Designing a minibinder for the copper chaperone PCu(A)C

The starting design is a helical binder of 91 residues, set against the copper chaperone PCu(A)C from Methanocella sp. CWC-04.

Target: MKNNFVNIWRSFLSVSLPLPASVKGHHVDIIEWGTNKDHYRVGDAVTAFIKIKNTGEKDIKDANAKVLVKRKTVFGEIKVHEGDYKVSDYIKGLRIKPGETKELIFPPGSMPQFLIPDVPLIEGKYRFEIKITIDGNEMGKLERSILISK

Starting binder: NERFRALIKEAVKDFQSVLEYVEKEGDEEALEVAEEVVKEFVKEAVKAVDKHDDDDDEEDEEKIFKKLKKIFEKFYKRFLKVMAEVFRRRQ

This is the structural model for those sequences.
């Protein structure tokens, strides 16, 4: 398995979160993931992307993302959003063939009202935690910190 | 209790950011709701701090901090609902 982007992600994240591992005959490399910007203004929509390579022998036909968004406050981190998103609810006919790399964008272009979170965020420091499940198997947890300015 | 009053003041800054968002969107009904939520937060938070003055327990500071955190989280959720409503109307 070639894992240059996986190693890059591990270096980039620095937060000690494990990268996803393959499970149940499905082998998946997360090549890259992130958000459309590093800095946002109040009222901006946040979109995310993830590049997935299917390194297994079976088609990947669905994925779940469990999203948790926390805000740093004077009282510590508080949860400001929690969502559970099934990709097949938003992208019809998702299929990632063995050896194929595919980029998934949230919200998808065919569903412009889907936001993560579904409300504008005020200024502050936020932590996005995303757990990705493919065919019922948890592939790991991704984390990204974002700054929103006025 | 200057420490707790400072925490309330910092928390109000977060709610002021919500008020500014709602005001810029021109939703007068939502602005009235949001202003009332801020007044209620301050009232409830100050009352929790004032009750502390009657207590001699050394663990009271941690107890008051937890109470203030719960109050803040309660009102922050109310603000998220206001922002969500304003945002959906704009869409």
């Amino acid at each position: 398995m070639k894992n240059n982007f996986v190693n890059i992600w591990r270096s980039f994240l620095s937060v000690s979160l494990p990268l996803p591992a393959s499970v149940k005959g499905h082998h998946v490399d997360i090549i890259e993931w992130g958000t459309n910007k590093d800095h946002y203004r109040v009222g901006d929509a946040v979109t995310a992307f993830i590049k997935i390579k299917n390194t297994g022998e079976k088609d990947i036909k669905d994925a779940n993302a469990k999203v948790l968004v926390k805000r740093k406050t004077v009282f510590g981190e508080i949860k400001v959003h929690e969502g559970d998103y099934k990709v097949s609810d938003y992208i019809k006919g998702l299929r990632i063939k063995p050896g194929e790399t595919k980029e998934l964008i949230f919200p998808p272009g065919s569903m412009p009202q889907f936001l993560i979170p579904d409300v504008p965020l005020i200024e502050g420091k936020y932590r996005f935690e995303i757990k990705i499940t493919i065919d019922g198997n948890e592939m790991g947890k991704l984390e990204r910190s974002i700054l929103i300015s006025k | 209790n200057e420490r707790f009053r400072a925490l309330i003041k910092e928390a109000v800054k977060d709610f002021q950011s919500v008020l500014e968002y709602v005001e810029k969107e021109g939703d007068e009904e939502a602005l009235e709701v949001a202003e009332e939520v801020v007044k209620e937060f301050v009232k409830e938070a100050v009352k929790a701090v004032d009750k502390h003055d009657d207590d001699d327990d050394e663990e009271d500071e941690e107890k008051i901090f937890k109470k203030l955190k719960k109050i803040f989280e309660k009102f922050y959720k109310r603000f998220l609902k206001v922002m969500a409503e304003v945002f959906r109307r704009r869409q």

The binder's first and third helices surround target F75, a loop residue. They continue across the strand carrying target I78 and V80 to a second loop around target P120 and I122, while binder D14 forms a salt bridge with target R71. Below, residues belong to the binder unless marked as the target's. All structures, and all gains or losses in binding, are computed rather than measured.

1. Problem: L68 and K69 touch target F75, and F72 touches target T73, F75 and I78. Is a mutant with L to M at position 68, K to D at 69 and F to M at 72 predicted to bind more strongly? Solution: No, it appears comparable, so the starting design stays. Both methionines meet target F75. M72 loses target I78, while D69 hydrogen bonds to the backbone of target E77, perhaps compensating.

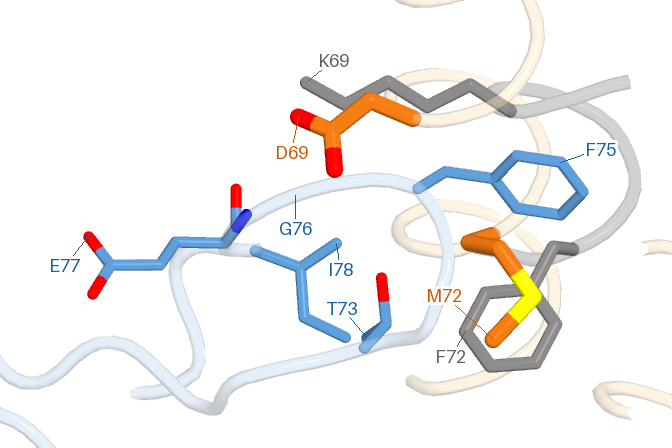
F to M at 72 and K to D at 69 near target F75, E77 and I78, with old side chains gray, new ones orange and target residues blue. Here and below, any dashes link polar atoms that lie close in one sampled model; the text goes by what most predictions agree on, which may be fewer bonds.

2. Problem: F72 spans target T73, F75 and I78, E73 touches target I78, and A84 touches target V119. Would F to L at position 72, E to Q at 73 and A to F at 84 change binding? Solution: Yes, predicted binding is far weaker. L72 retains only target F75, F84 merely grazes the second loop, and the binder shifts, losing its salt bridge to target R71. The phenylalanine may be too bulky for alanine's place.

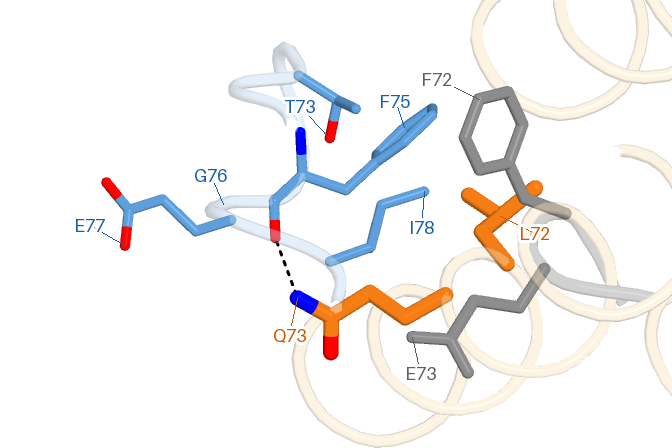
F to L at 72 and E to Q at 73 beside target T73, F75 and I78.

3. Problem: I8 and K77 make no lasting target contact, while S17 touches target I122 and hydrogen bonds to target E123. Are I to V at position 8, S to T at 17 and K to N at 77 together expected to enhance or reduce affinity? Solution: They are expected to enhance it, and this mutant becomes the running best. N77's amide hydrogen bonds to the backbone of target K79. T17 loses the bond to target E123, but Y21 gains one and meets target P117 and I122. These contacts may explain the gain, though no mutation is tested alone.

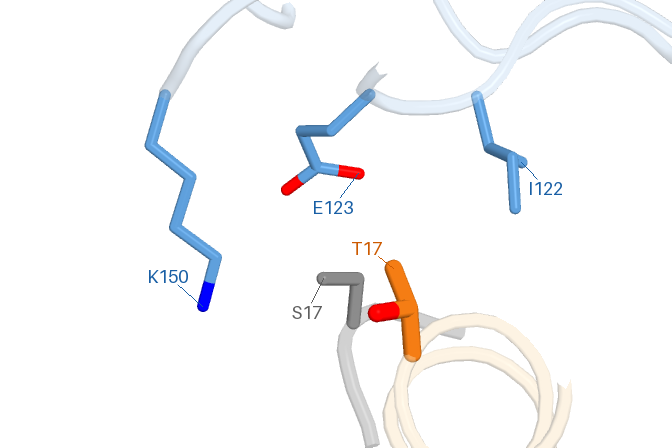
S to T at 17 near target I122, E123 and K150.

4. Problem: E73 touches target I78 and bonds to the backbone of target K79. L80 meets target V80 and P120, and M83 meets target P117 and I122. Would E to A at position 73, L to E at 80 and M to A at 83 make the binder better? Solution: Probably not; it looks worse. A73 loses the hydrogen bond, E80 only brushes target V80, and Y21 loses its new contacts. A charge and a shortened side chain probably cover this nonpolar surface poorly.

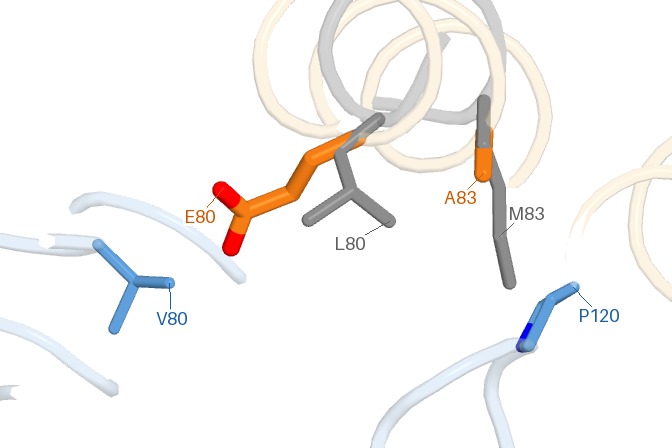
L to E at 80 and M to A at 83 near target V80 and P120, with the old binder laid onto the new pose.

5. Problem: L7 and A11 touch target F75, and F87 touches target P117 and D118. Sort the mutant with L to V at position 7, A to Y at 11 and F to Y at 87 as stronger, weaker or unchanged. Solution: Weaker, by prediction. Y11 reaches target V74 and F75, but the binder moves and the salt bridge to target R71 breaks. A large ring at 11 may crowd the loop.

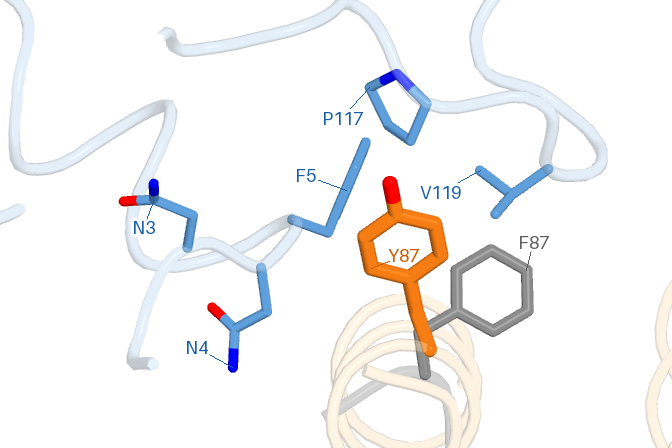
F to Y at 87 near target P117 and V119, with the old binder laid onto the new pose.

6. Problem: F15 has no stable target contact. K69 touches target F75 and I78 and bonds to the backbone of target E77, while F72 meets target T73, F75 and I78. Is a mutant with F to L at position 15, K to R at 69 and F to H at 72 predicted to bind more strongly? Solution: Yes, it appears to, and it becomes the running best. R69 both rests against target F75 and hydrogen bonds to its backbone, H72 keeps phenylalanine's partners, and L80 gains target V119. Arginine may secure the loop while histidine preserves a flat ring beside it, though their separate effects are unknown.

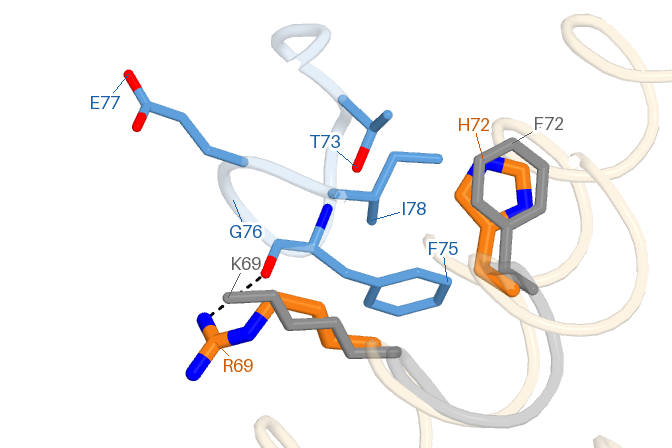
K to R at 69 and F to H at 72 beside target T73, F75 and I78.

7. Problem: K39 makes no regular target contact, L68 touches target F75, and F87 touches target D118 and V119. Would K to D at position 39, L to N at 68 and F to W at 87 change binding? Solution: Yes, predicted binding is weaker. W87 adds target P117, but H72 loses target F75. N68 still meets that ring, though a polar amide probably suits it less than leucine does.

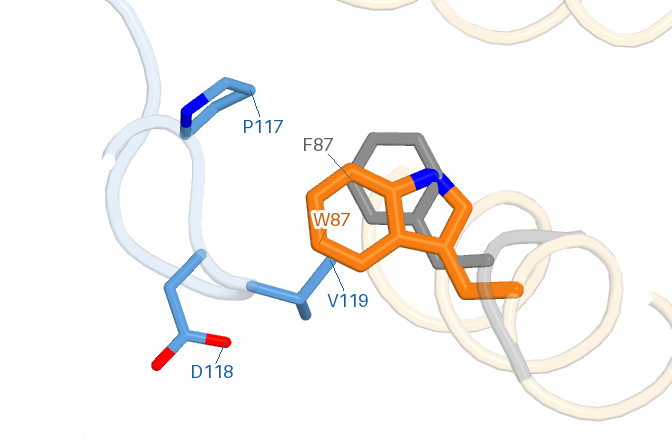
F to W at 87 beside target P117, D118 and V119.

8. Problem: L68 touches target F75, A84 touches target V119, and R90 has no consistent partner. Are L to N at position 68, A to L at 84 and R to S at 90 expected to enhance or reduce affinity? Solution: They are expected to reduce it. L84 adds target P117, but the binder shifts, breaking its bonds to target R71 and E123. The shift echoes mutant 2, suggesting limited room at 84, although N68 may also contribute.

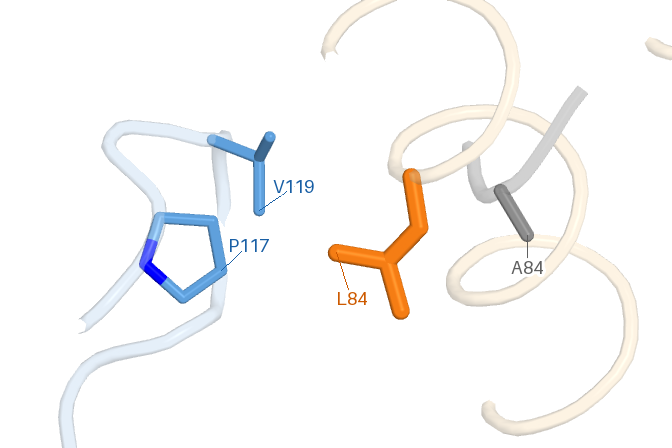
A to L at 84 beside target P117 and V119.

9. Problem: D14 pairs with target R71, L68 touches target F75, and F87 meets target D118 and V119. Would D to E at position 14, L to N at 68 and F to W at 87 improve the binder? Solution: Probably not; it looks far worse. E14 keeps the salt bridge, and W87 meets target V119 and P120. Mutant 7 shares N68 and W87 and suffers less, hinting that the longer acid fits poorly, though the contacts do not show why.

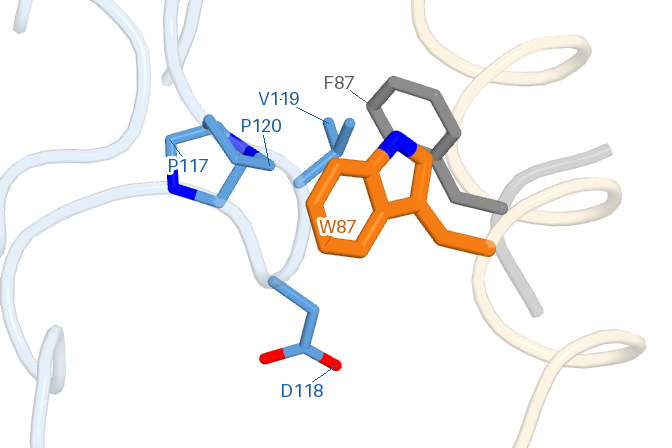
F to W at 87 near target P117, D118, V119 and P120.

10. Problem: F79 and K81 have no persistent target contacts, while F87 touches target D118 and V119. Sort the mutant with F to L at position 79, K to P at 81 and F to W at 87 as stronger, weaker or unchanged. Solution: Essentially no predicted change, so the running best stands. W87 meets target G43 and P120, while L80 and M83 lose contacts. Proline usually disturbs helices, and the contacts do not explain its tolerance here. The result suggests that W87 is not the main liability in mutants 7 and 9.

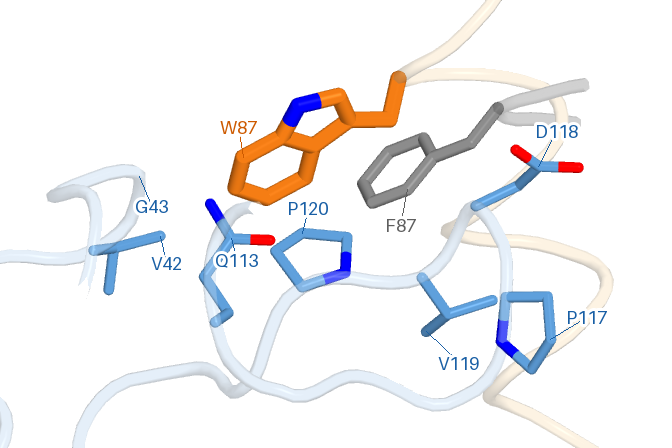
F to W at 87 near target G43, V119 and P120.

11. Problem: E10 touches target V74 and A11 touches target F75. Y21 meets target P117 and I122 and hydrogen bonds to target E123. Is a mutant with E to V at position 10, A to D at 11 and Y to F at 21 predicted to bind more strongly? Solution: No, it appears to bind far more weakly. The binder shifts, and F21, lacking the hydroxyl, loses its hold on the target. D11 also puts a charge against target F75, which is probably costly.

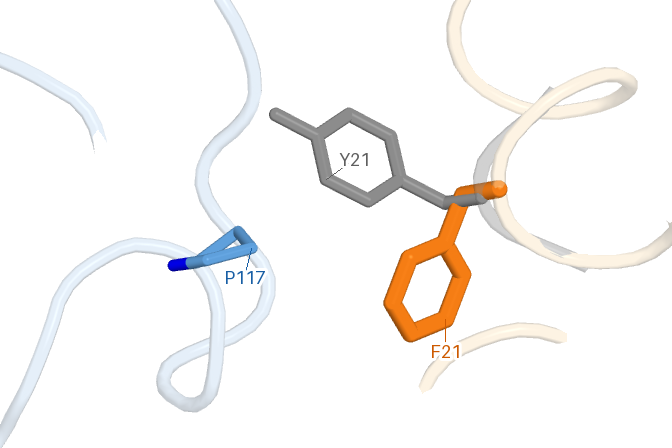
Y to F at 21 near target P117, with the old binder laid onto the new pose.

12. Problem: L7 and L68 touch target F75, and D14 pairs with target R71. Would L to K at position 7, D to E at 14 and L to N at 68 change binding? Solution: Yes, predicted binding is far weaker. E14 forms no salt bridge, and A11 loses target F75. K7 and N68 still touch that ring, but probably make its surroundings too polar.

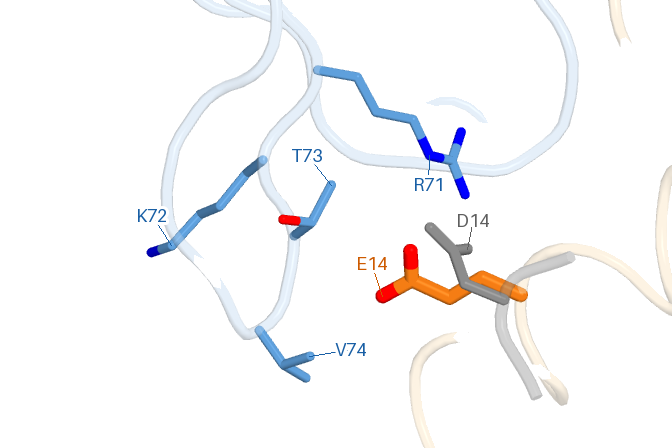
D to E at 14 near target R71, T73 and V74.

13. Problem: A11 and F65 touch target F75. Y76 lies against target R71, I78 and V80 and hydrogen bonds to that arginine. Are A to G at position 11, F to Y at 65 and Y to F at 76 expected to enhance or reduce affinity? Solution: They are expected to reduce it. G11 and Y65 only skim target V74 and F75, while F76 gains target I122 but loses the hydrogen bond. Both looser packing and the missing hydroxyl could matter.

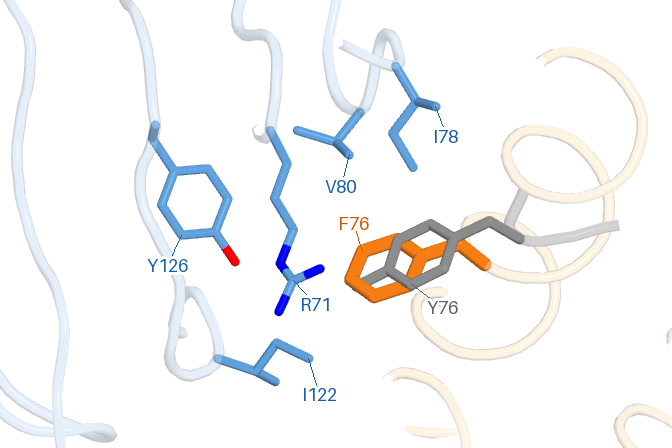
Y to F at 76 among target R71, I78, V80 and I122.

14. Problem: A11 touches target F75, R69 bonds to its backbone, and Y76 meets target R71, I78 and V80. Would A to R at position 11, R to A at 69 and Y to R at 76 improve the binder? Solution: Probably not; it looks far worse. No reliable placement emerges, so the new contacts are unknown. Plausibly, R11 crowds the loop and R76 repels target R71, while alanine cannot supply R69's hydrogen bond.

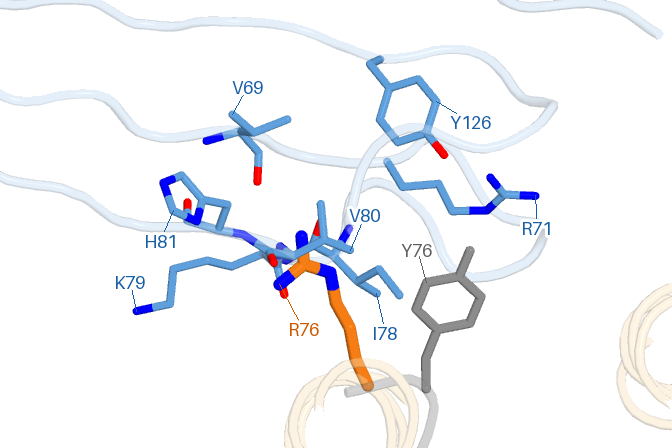
Y to R at 76 near target R71, I78 and V80, with the mutant laid onto the earlier design's pose.

15. Problem: E10 touches target V74, L68 touches target F75, and E73 meets target I78 and K79, bonding to the latter's backbone. Sort the mutant with E to D at position 10, L to V at 68 and E to Q at 73 as stronger, weaker or unchanged. Solution: Far weaker, by prediction. Its position on the target is too uncertain for contacts to explain the loss. The shorter D10 and V68 may fall short of the loop, and Q73 removes a negative charge near target K79.

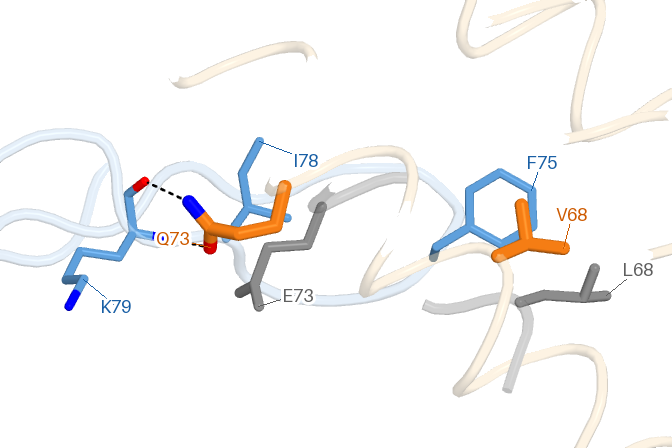
E to Q at 73 and L to V at 68 near target F75, I78 and K79.

The overall best is mutant 6, which also carries the mutations of mutant 3. It is predicted to bind far better than the starting design, with a confidently modelled interface.

Final binder: NERFRALVKEAVKDLQTVLEYVEKEGDEEALEVAEEVVKEFVKEAVKAVDKHDDDDDEEDEEKIFKKLRKIHEKFYNRFLKVMAEVFRRRQ

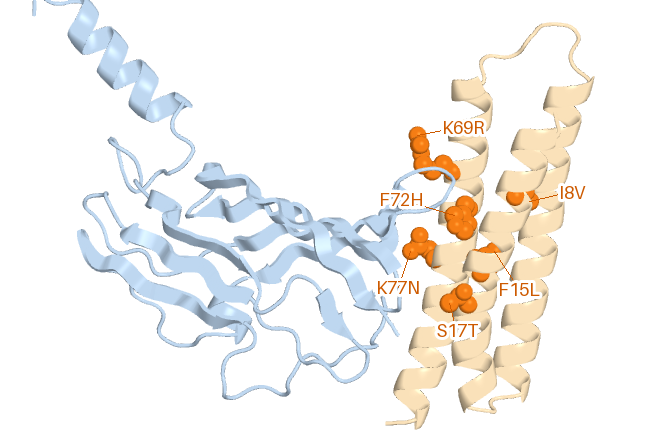
The final complex, with the target pale blue, the binder pale orange and side chains that differ from the start as orange spheres.

Since mutations always come in groups, the lessons for single positions are inferences. The predictions favor surrounding target F75 with nonpolar L7, F65 and L68, a small A11, and R69 and H72 alongside. They favor E73 and N77 bonding to the backbone of target K79, and D14 and Y76 engaging target R71. At the second loop, they favor Y21 reaching target E123, nonpolar L80 and M83, a small A84 and an aromatic residue at 87. They disfavor bulk at 11 or 84, charges at 7, 11 or 80, asparagine at 68, a longer acid at 14, and losing the acid at 73 or either tyrosine hydroxyl at 21 and 76.